The target is the oxidative damage protection protein from Pseudomonadota.

Target sequence: MHTKIMCQHLGSLQTRFDEPPYPGKIGKVVLQYISQEAWQLWLEEQTKLINENRLSPLEHDDRKQLEQKLIHYLGLAGYLDEIQQK

Starting minibinder sequence: DRLADIIRRQRRRYGAELVILRRDGRTINLFFRLPASARGRVDEAELARIVLRRARRAFPSEARRIRAEVATMGDLIHMAIRLGDPGDDDQ

The two are predicted to dock like this:
């Protein structure tokens, strides 16, 4: 049985994560604010982006581009700024 | 067909599902989605060595030239199998 969270991307109660689905600060923000269902939607968008733009996670710039797309897709910029504050 | 063994092994070992198979020149790019249970549990270097061995079996005429690389990014595994140029055996 999974606990629910008010998912900030979907705007409804959805299944929360028990542990971060991604490393670092992004993982911490996703754990706190984003549902499993919204994360799955991002994974589908990621596949589309990789295919349409021929991106390669083996290349540094492409990894950065995919990470920025993640941040924008799920609306994480504001939450990430909050973590960086003293 | 040639890639079936590689694809089947990722499903067996990690539950990973192939989501993109794309050829870019002499490079075969395979992208897999990991289930939550396997997230963070992929040893990239070990997987690259396994993939290289299997790719050499799948493409025996290119075996000496083949290179393999693996990167992970969250739930994504990217495998690149680089067949090399036919004239590069001596170089």
């Amino acid at each position: 049985m999974h606990t629910k969270i008010m998912c900030q991307h979907l705007g409804s109660l959805q299944t929360r994560f028990d542990e971060p689905p991604y490393p670092g600060k992004i993982g911490k923000v996703v754990l706190q604010y984003i549902s499993q269902e919204a994360w799955q939607l991002w994974l589908e968008e990621q596949t589309k982006l990789i295919n349409e733009n021929r991106l390669s996670p083996l290349e540094h710039d492409d990894r950065k581009q995919l990470e920025q797309k993640l941040i924008h897709y799920l609306g994480l910029a504001g939450y990430l700024d909050e973590i960086q504050q003293k | 067909d040639r890639l079936a063994d590689i694809i089947r092994r990722q499903r067996r070992r990690y539950g990973a599902e192939l989501v993109i198979l794309r050829r870019d020149g002499r490079t075969i790019n395979l992208f897999f989605r990991l289930p939550a249970s396997a997230r963070g549990r992929v040893d990239e270097a070990e997987l690259a060595r396994i993939v290289l061995r299997r790719a050499r079996r799948a493409f025996p005429s290119e075996a000496r030239r083949i290179r393999a690389e693996v990167a992970t990014m969250g739930d994504l595994i990217h495998m690149a199998i680089r067949l090399g140029d036919p004239g590069d055996d001596d170089q």

All structures and outcomes here are model predictions, and none has been checked by experiment.

Problem 1. The binder's R33 lies against target L43 and hydrogen-bonds to its backbone and to target T47, while the binder's A71 rests on target L58. How does the mutant R33F/A71S compare with the starting design?

Solution. It is predicted to bind far worse, and no reliable binding pose emerges. Phenylalanine cannot make arginine's hydrogen bonds, and serine puts a polar group beside a leucine. Either could be responsible, and the starting design remains the incumbent, the best so far.

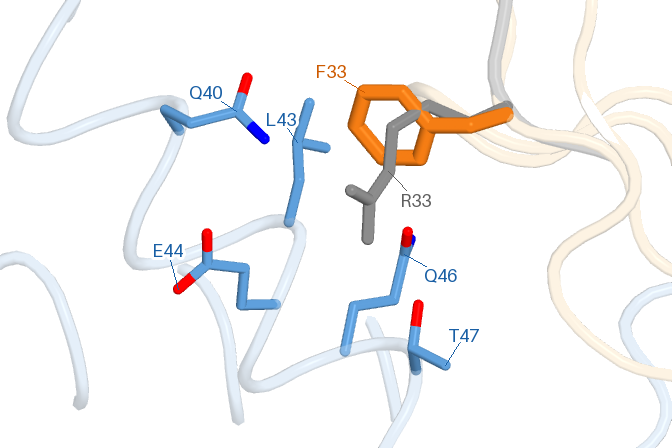
R33F overlaid on the incumbent's pose near target L43 and T47, with the old side chain gray, the new one orange and target residues blue. In every panel, a dashed line is a polar contact in that particular model; the discussion ignores those that don't recur across predictions.

Problem 2. The binder's V70 only grazes target L58, on which its neighbor A71 rests. What follows from V70D with A71K?

Solution. Predicted affinity is far lower, and the model cannot place the binder with confidence. Both mutations bring charge to a hydrophobic contact, and aspartate also suits strands poorly, though their effects cannot be separated.

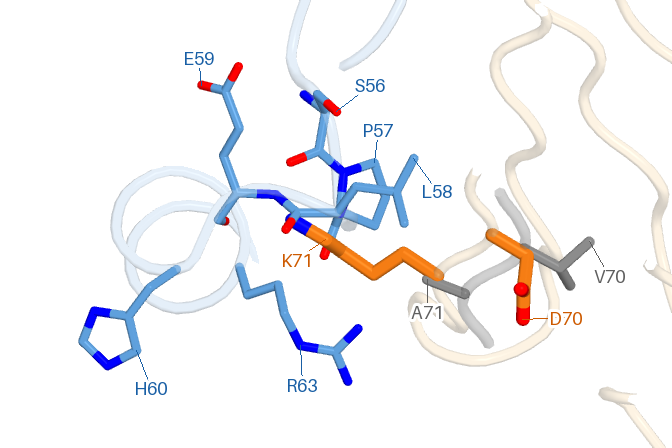
V70D and A71K overlaid on the incumbent's pose near target P57, L58 and R63.

Problem 3. The binder's R22 lies against target R54 despite their shared positive charge, and R23 of the binder just brushes the same residue. What do R22Q and R23M do together?

Solution. The mutant is a much poorer predicted binder, with no dependable pose. Removing like charges might seem helpful, but these arginines may contribute more through packing or support of the fold than they cost in repulsion.

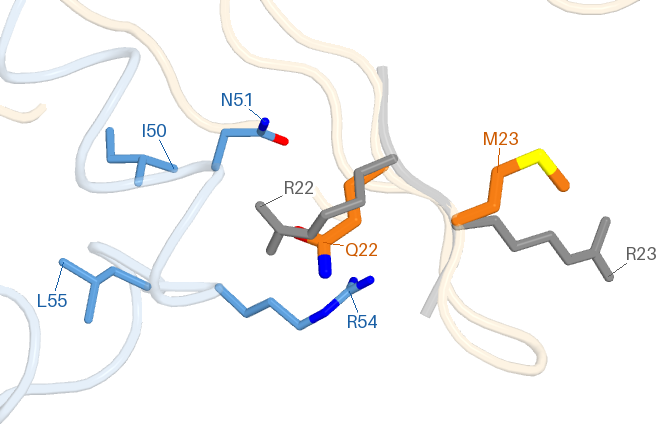
R22Q and R23M overlaid on the incumbent's pose near target R54 and L55.

Problem 4. The binder's A71 offers only a methyl group to target L58. How does A71L fare?

Solution. It is predicted to bind better and becomes the incumbent. L71 reaches target P57 as well as L58. Binder H78 gains a hydrogen bond to the L58 backbone, while binder T72 loses its backbone bond to target R63. Leucine probably fills hydrophobic space that alanine left empty.

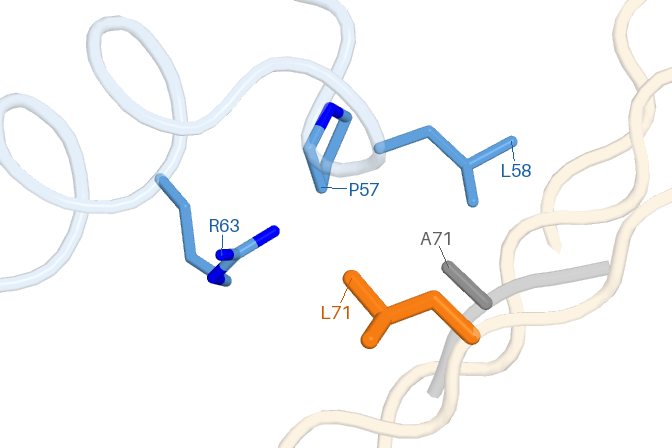
A71L with target P57, L58 and R63.

Problem 5. The binder's I20 touches target T47, I50 and N51, and its L71 covers target P57 and L58. What is the effect of I20L with L71K?

Solution. The pair is computed to be highly unfavorable. L20 keeps only N51, and K71, though still on P57 and L58, brings its positive charge up against target R63. Binder R22 and R33 find new hydrogen bonds, but H78 loses its bond to L58. Reduced packing and charge repulsion are both plausible causes.

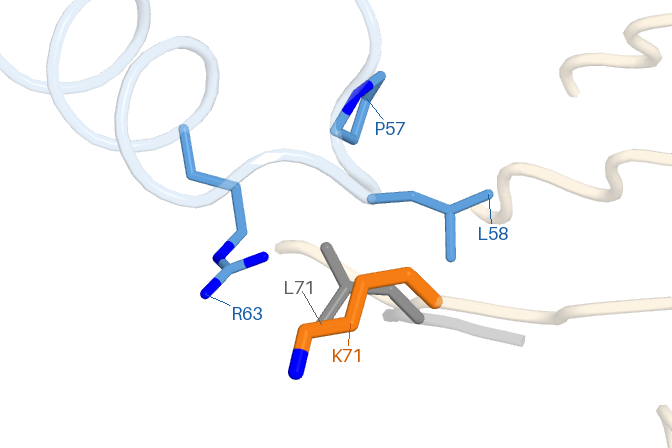
L71K with target P57, L58 and R63.

Problem 6. In a binder loop, G74 skims target P21, Y22 and P23, while D75 hydrogen-bonds to target W39 and touches L43. How does G74R/D75I compare?

Solution. It is far inferior by the score and has no trustworthy pose. Isoleucine's side chain cannot accept a hydrogen bond from tryptophan, and the loop may need glycine's small size or flexibility.

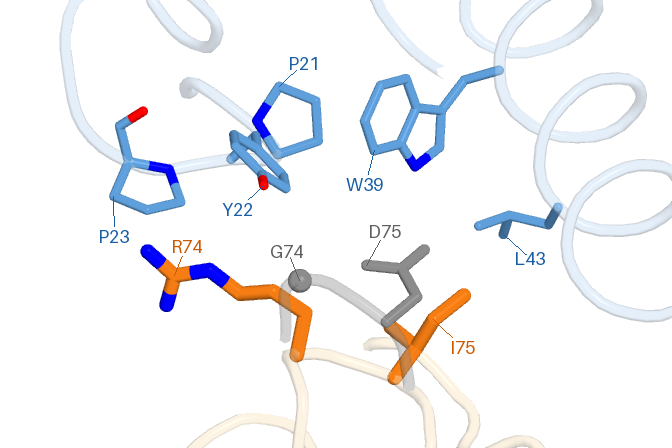
G74R and D75I with target P21, Y22, P23, W39 and L43.

Problem 7. In the incumbent, binder R22 lies on target R54 and also hydrogen-bonds to the backbone of target L55. Binder A80 makes only glancing contact with target L58. What happens with R22Q and A80W?

Solution. Predicted binding is much worse, and the complex cannot be modelled confidently. Glutamine may be too short to stand in for arginine, or tryptophan too bulky for its site. R22Q again has a partner, so its own cost is unknown.

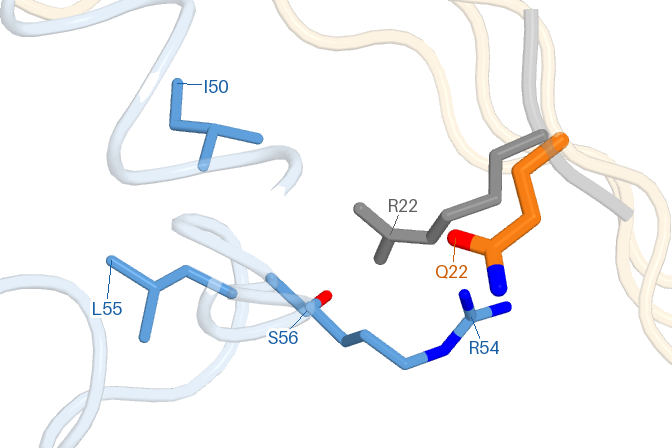
R22Q overlaid on the incumbent's pose near target I50, R54, L55 and S56.

Problem 8. Binder R33 touches target L43 and hydrogen-bonds to T47, and binder E69 leans on target L58. What is expected of R33G/E69N?

Solution. This is a far poorer predicted binder, without a credible pose. Glycine removes the whole side chain at 33, and both new residues tend to weaken strands, so the interface, the fold or both may suffer.

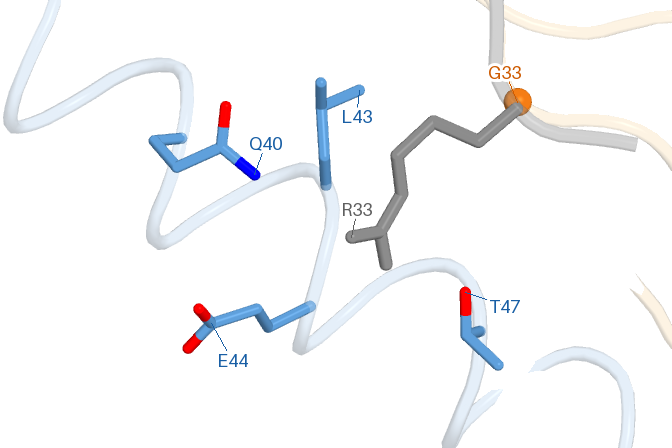
R33G overlaid on the incumbent's pose near target L43 and T47.

Problem 9. The binder's E17 sits in its first strand and has no lasting contact with the target. Does E17T change the prediction?

Solution. Predicted affinity is essentially unchanged, and the incumbent stays. T17 makes no steady contact either, which probably explains the tolerance.

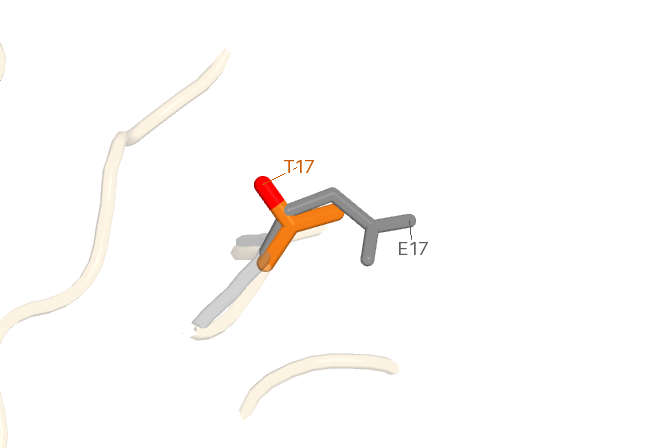
E17T, with no target residue near enough to draw.

Problem 10. The binder's loop residue R39 rests on target P21, and its A80 lies at the fringe of target L58. How does R39H with A80K fare?

Solution. The mutant is predicted to bind worse. Yet H39 still touches P21, and K80 both meets L58 and hydrogen-bonds to target S56. The contacts do not explain the decline, a reminder that an added bond need not improve a design.

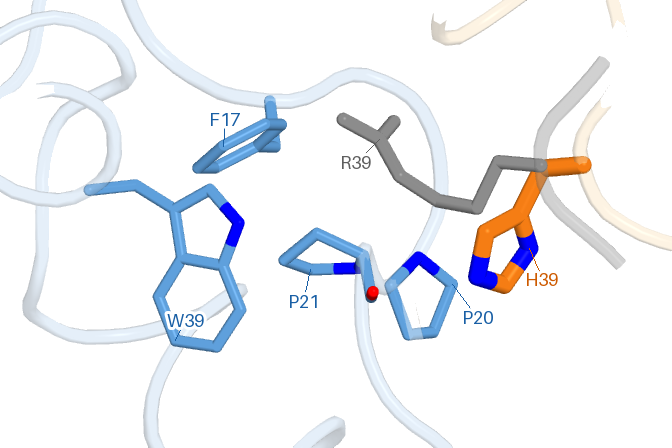
R39H with target F17, P20, P21 and W39.

Problem 11. Binder E69 sits in a strand against target L58, and binder D75 contacts target W39 and L43. What results from E69P with D75M?

Solution. Predicted affinity falls sharply. P69 keeps L58 and M75 keeps L43, but the hydrogen bond to W39 disappears. Binder R33 loses its bond to target T47, and binder L76 leaves target Q46 and I50. New contacts, including a salt bridge from binder R82 to target E59, do not compensate. Proline may distort the strand, and the lost bond at 75 may add to the cost.

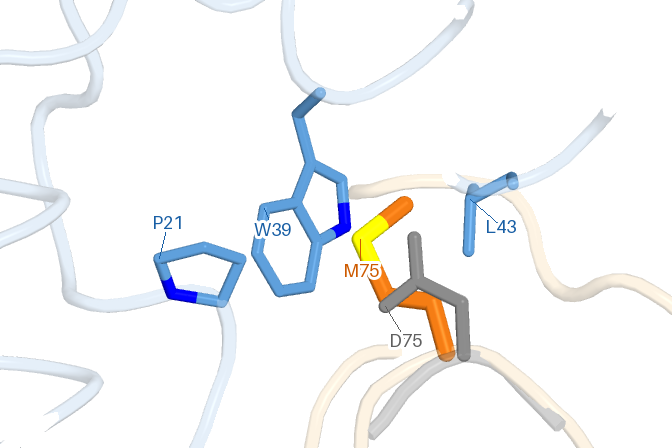
D75M with target P21, W39 and L43.

Problem 12. Binder R22 lies along target R54 and reaches the L55 backbone. What does R22H do alone?

Solution. It is inferior by the score. H22 still touches R54 but lacks the hydrogen bond to L55, and binder V19 slips off target T47. Arginine's reach and hydrogen bonding appear to be worth the nearby like charge.

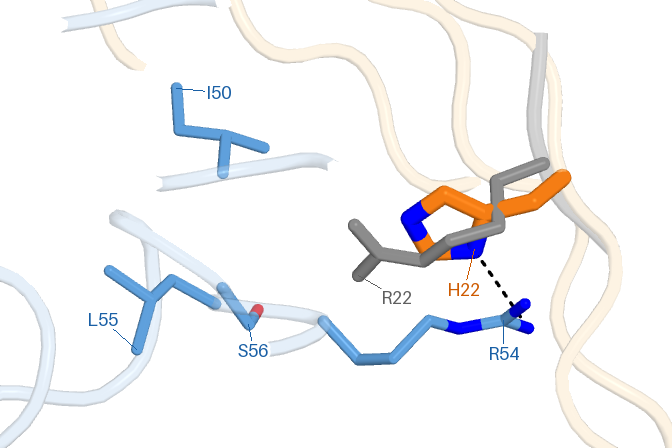
R22H with target I50, R54, L55 and S56.

Problem 13. Binder D75 accepts a hydrogen bond from target W39 and touches L43. How does D75Q compare?

Solution. The two are about level by the score, so the mutation is not kept. Q75 preserves both interactions, and extra contacts from binder R39 and L71 bring no clear gain. The position seems not to need a negative charge when a neutral amide can bond to W39.

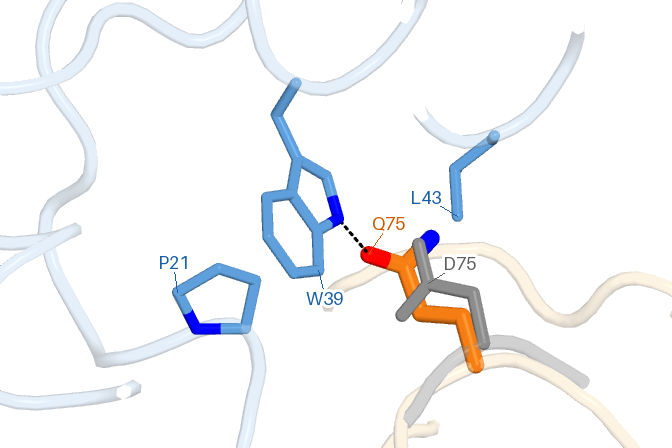
D75Q with target P21, W39 and L43.

Problem 14. The binder's strand residue E69 touches target L58. What is the effect of E69P by itself?

Solution. It is computed to be strongly unfavorable. P69 still touches L58, so the contacts offer no explanation. Proline lacks a backbone NH and restricts the chain's shape, which likely disturbs the strand that also carries L71. This mutation could account for the result in Problem 11 without D75M.

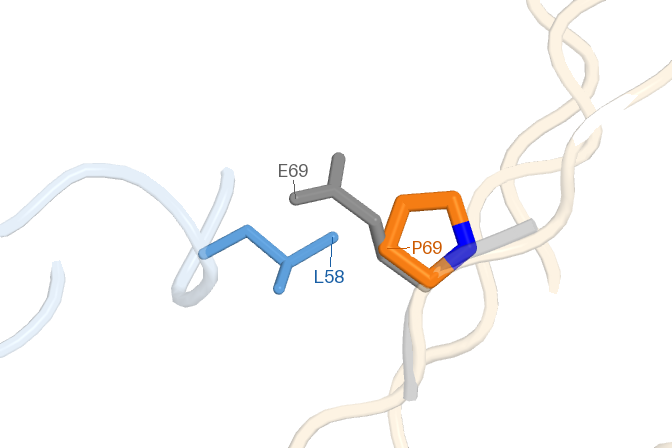
E69P with target L58.

Problem 15. D1, at the binder's amino terminus, has no steady target contact, while its D75 meets target W39 and L43. What comes of D1S with D75N?

Solution. The mutant is a better predicted binder and replaces the incumbent, carrying both mutations forward. S1 remains out of steady contact. N75 keeps the W39 hydrogen bond and the L43 contact, and binder L76 now also touches target P57. A neutral residue of aspartate's size may sit more comfortably beside these hydrophobic side chains, but neither mutation was tried alone, so the credit cannot be assigned.

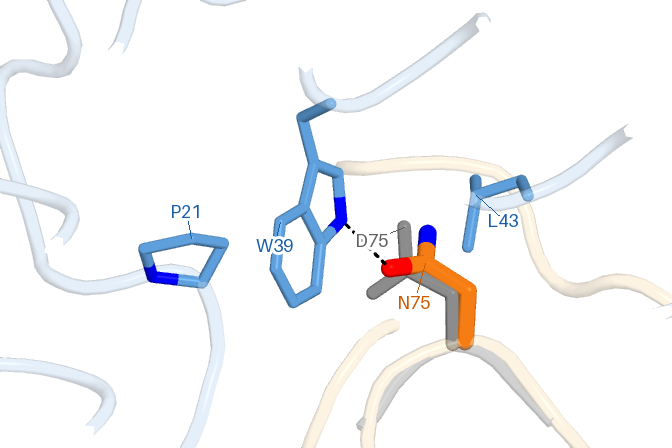
D75N with target P21, W39 and L43.

Problem 16. Binder L71 now lies against target P57, L58 and R63. How does L71F fare?

Solution. Predicted affinity is lower. F71 touches the same residues, but binder M73 loses target R63 and binder L76 loses target Q46. The larger, rigid ring may nudge its neighbors out of place in a space that leucine already fills.

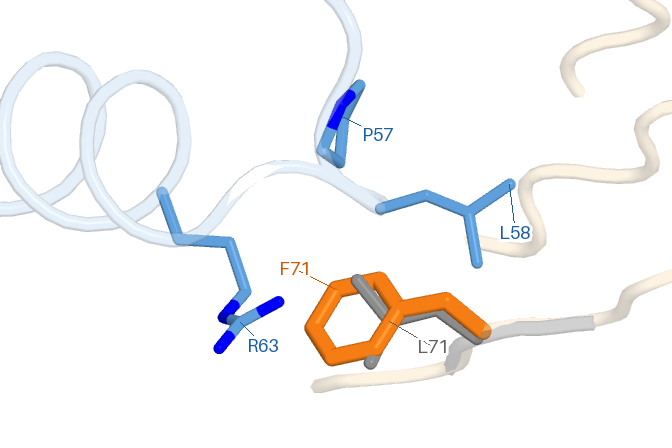
L71F with target P57, L58 and R63.

Problem 17. The patch under binder L71 includes the positive target R63 alongside P57 and L58. What does L71E do?

Solution. It is predicted to bind far worse, and no convincing pose is found. Any attraction to R63 is probably outweighed by the cost of burying a carboxylate against proline and leucine.

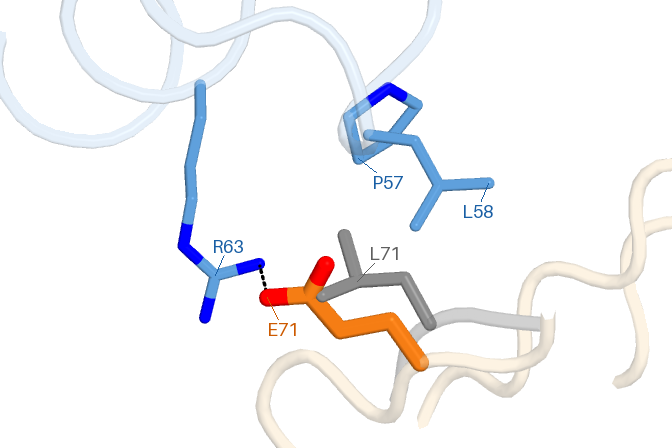
L71E with target P57, L58 and R63.

Problem 18. Binder R22 still contacts target R54 and the L55 backbone. How does R22W compare?

Solution. The mutant is a far poorer predicted binder and adopts a different pose. There W22 lies on target I50 and P57 and hydrogen-bonds to N51. The bulky ring apparently cannot fill arginine's role in the original arrangement.

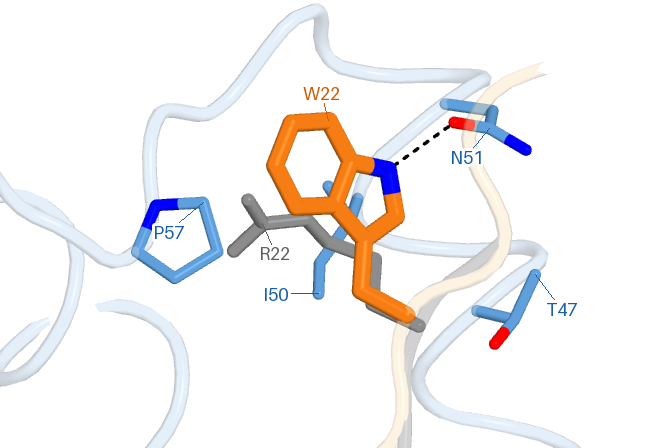
R22W near target T47, I50, N51 and P57, with the old binder overlaid on the mutant's pose.

Problem 19. The binder's R82 only brushes target L58 and E59. What follows from R82K?

Solution. It is predicted to bind about as well, and the incumbent stands. K82 has no steady target contact, suggesting that arginine's light touch contributes little.

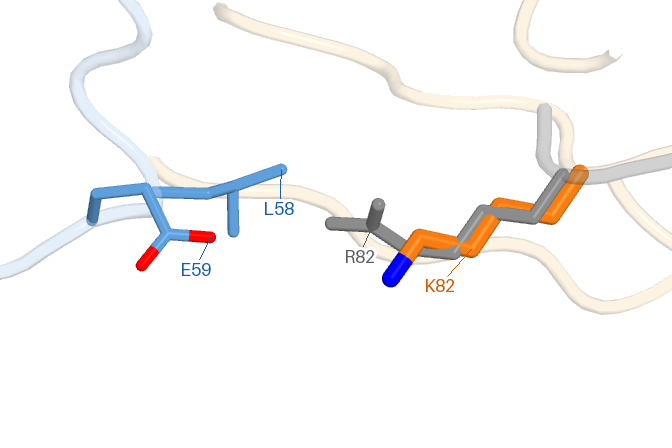
R82K with target L58 and E59.

The best design overall is the mutant from Problem 15, which carries D1S, A71L and D75N. It has a confidently modelled interface and is predicted to bind far better than the starting design.

Final sequence: SRLADIIRRQRRRYGAELVILRRDGRTINLFFRLPASARGRVDEAELARIVLRRARRAFPSEARRIRAEVLTMGNLIHMAIRLGDPGDDDQ

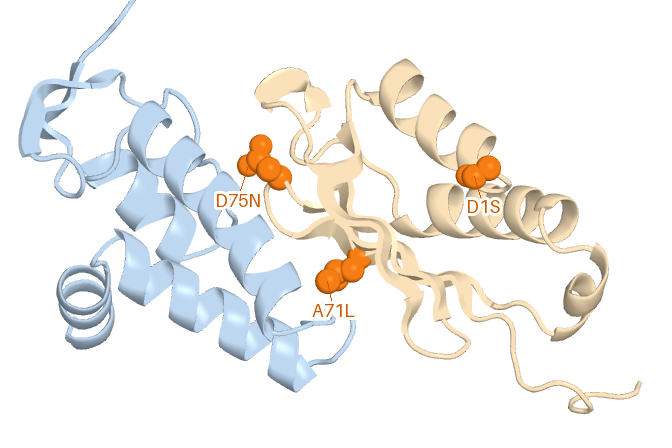
The final complex, with the target pale blue, the binder pale orange and side chains that differ from the start as orange spheres.

The predictions favor a binder whose strands cover the target's helical face from W39 to N51 and the loop from R54 to L58. Binder position 71 needs a medium-sized aliphatic side chain against target P57, L58 and R63, with leucine the best of those tried. Position 22 favors arginine, which reaches the target's L55 backbone, while binder D24 forms a salt bridge with target R54. Position 75 suits a polar side chain that can hydrogen-bond to target W39, with asparagine in the best design.

Binder I20, F31 and L76 cover target I50, H78 and M73 extend the contact to target L58 and Y22 respectively, and R33 bonds to target L43 and T47. None of these was mutated alone, so the case for keeping them rests mainly on their modelled contacts. The predictions argue against charge or an aromatic ring at binder position 71, histidine or tryptophan at 22, and proline in the strand at 69.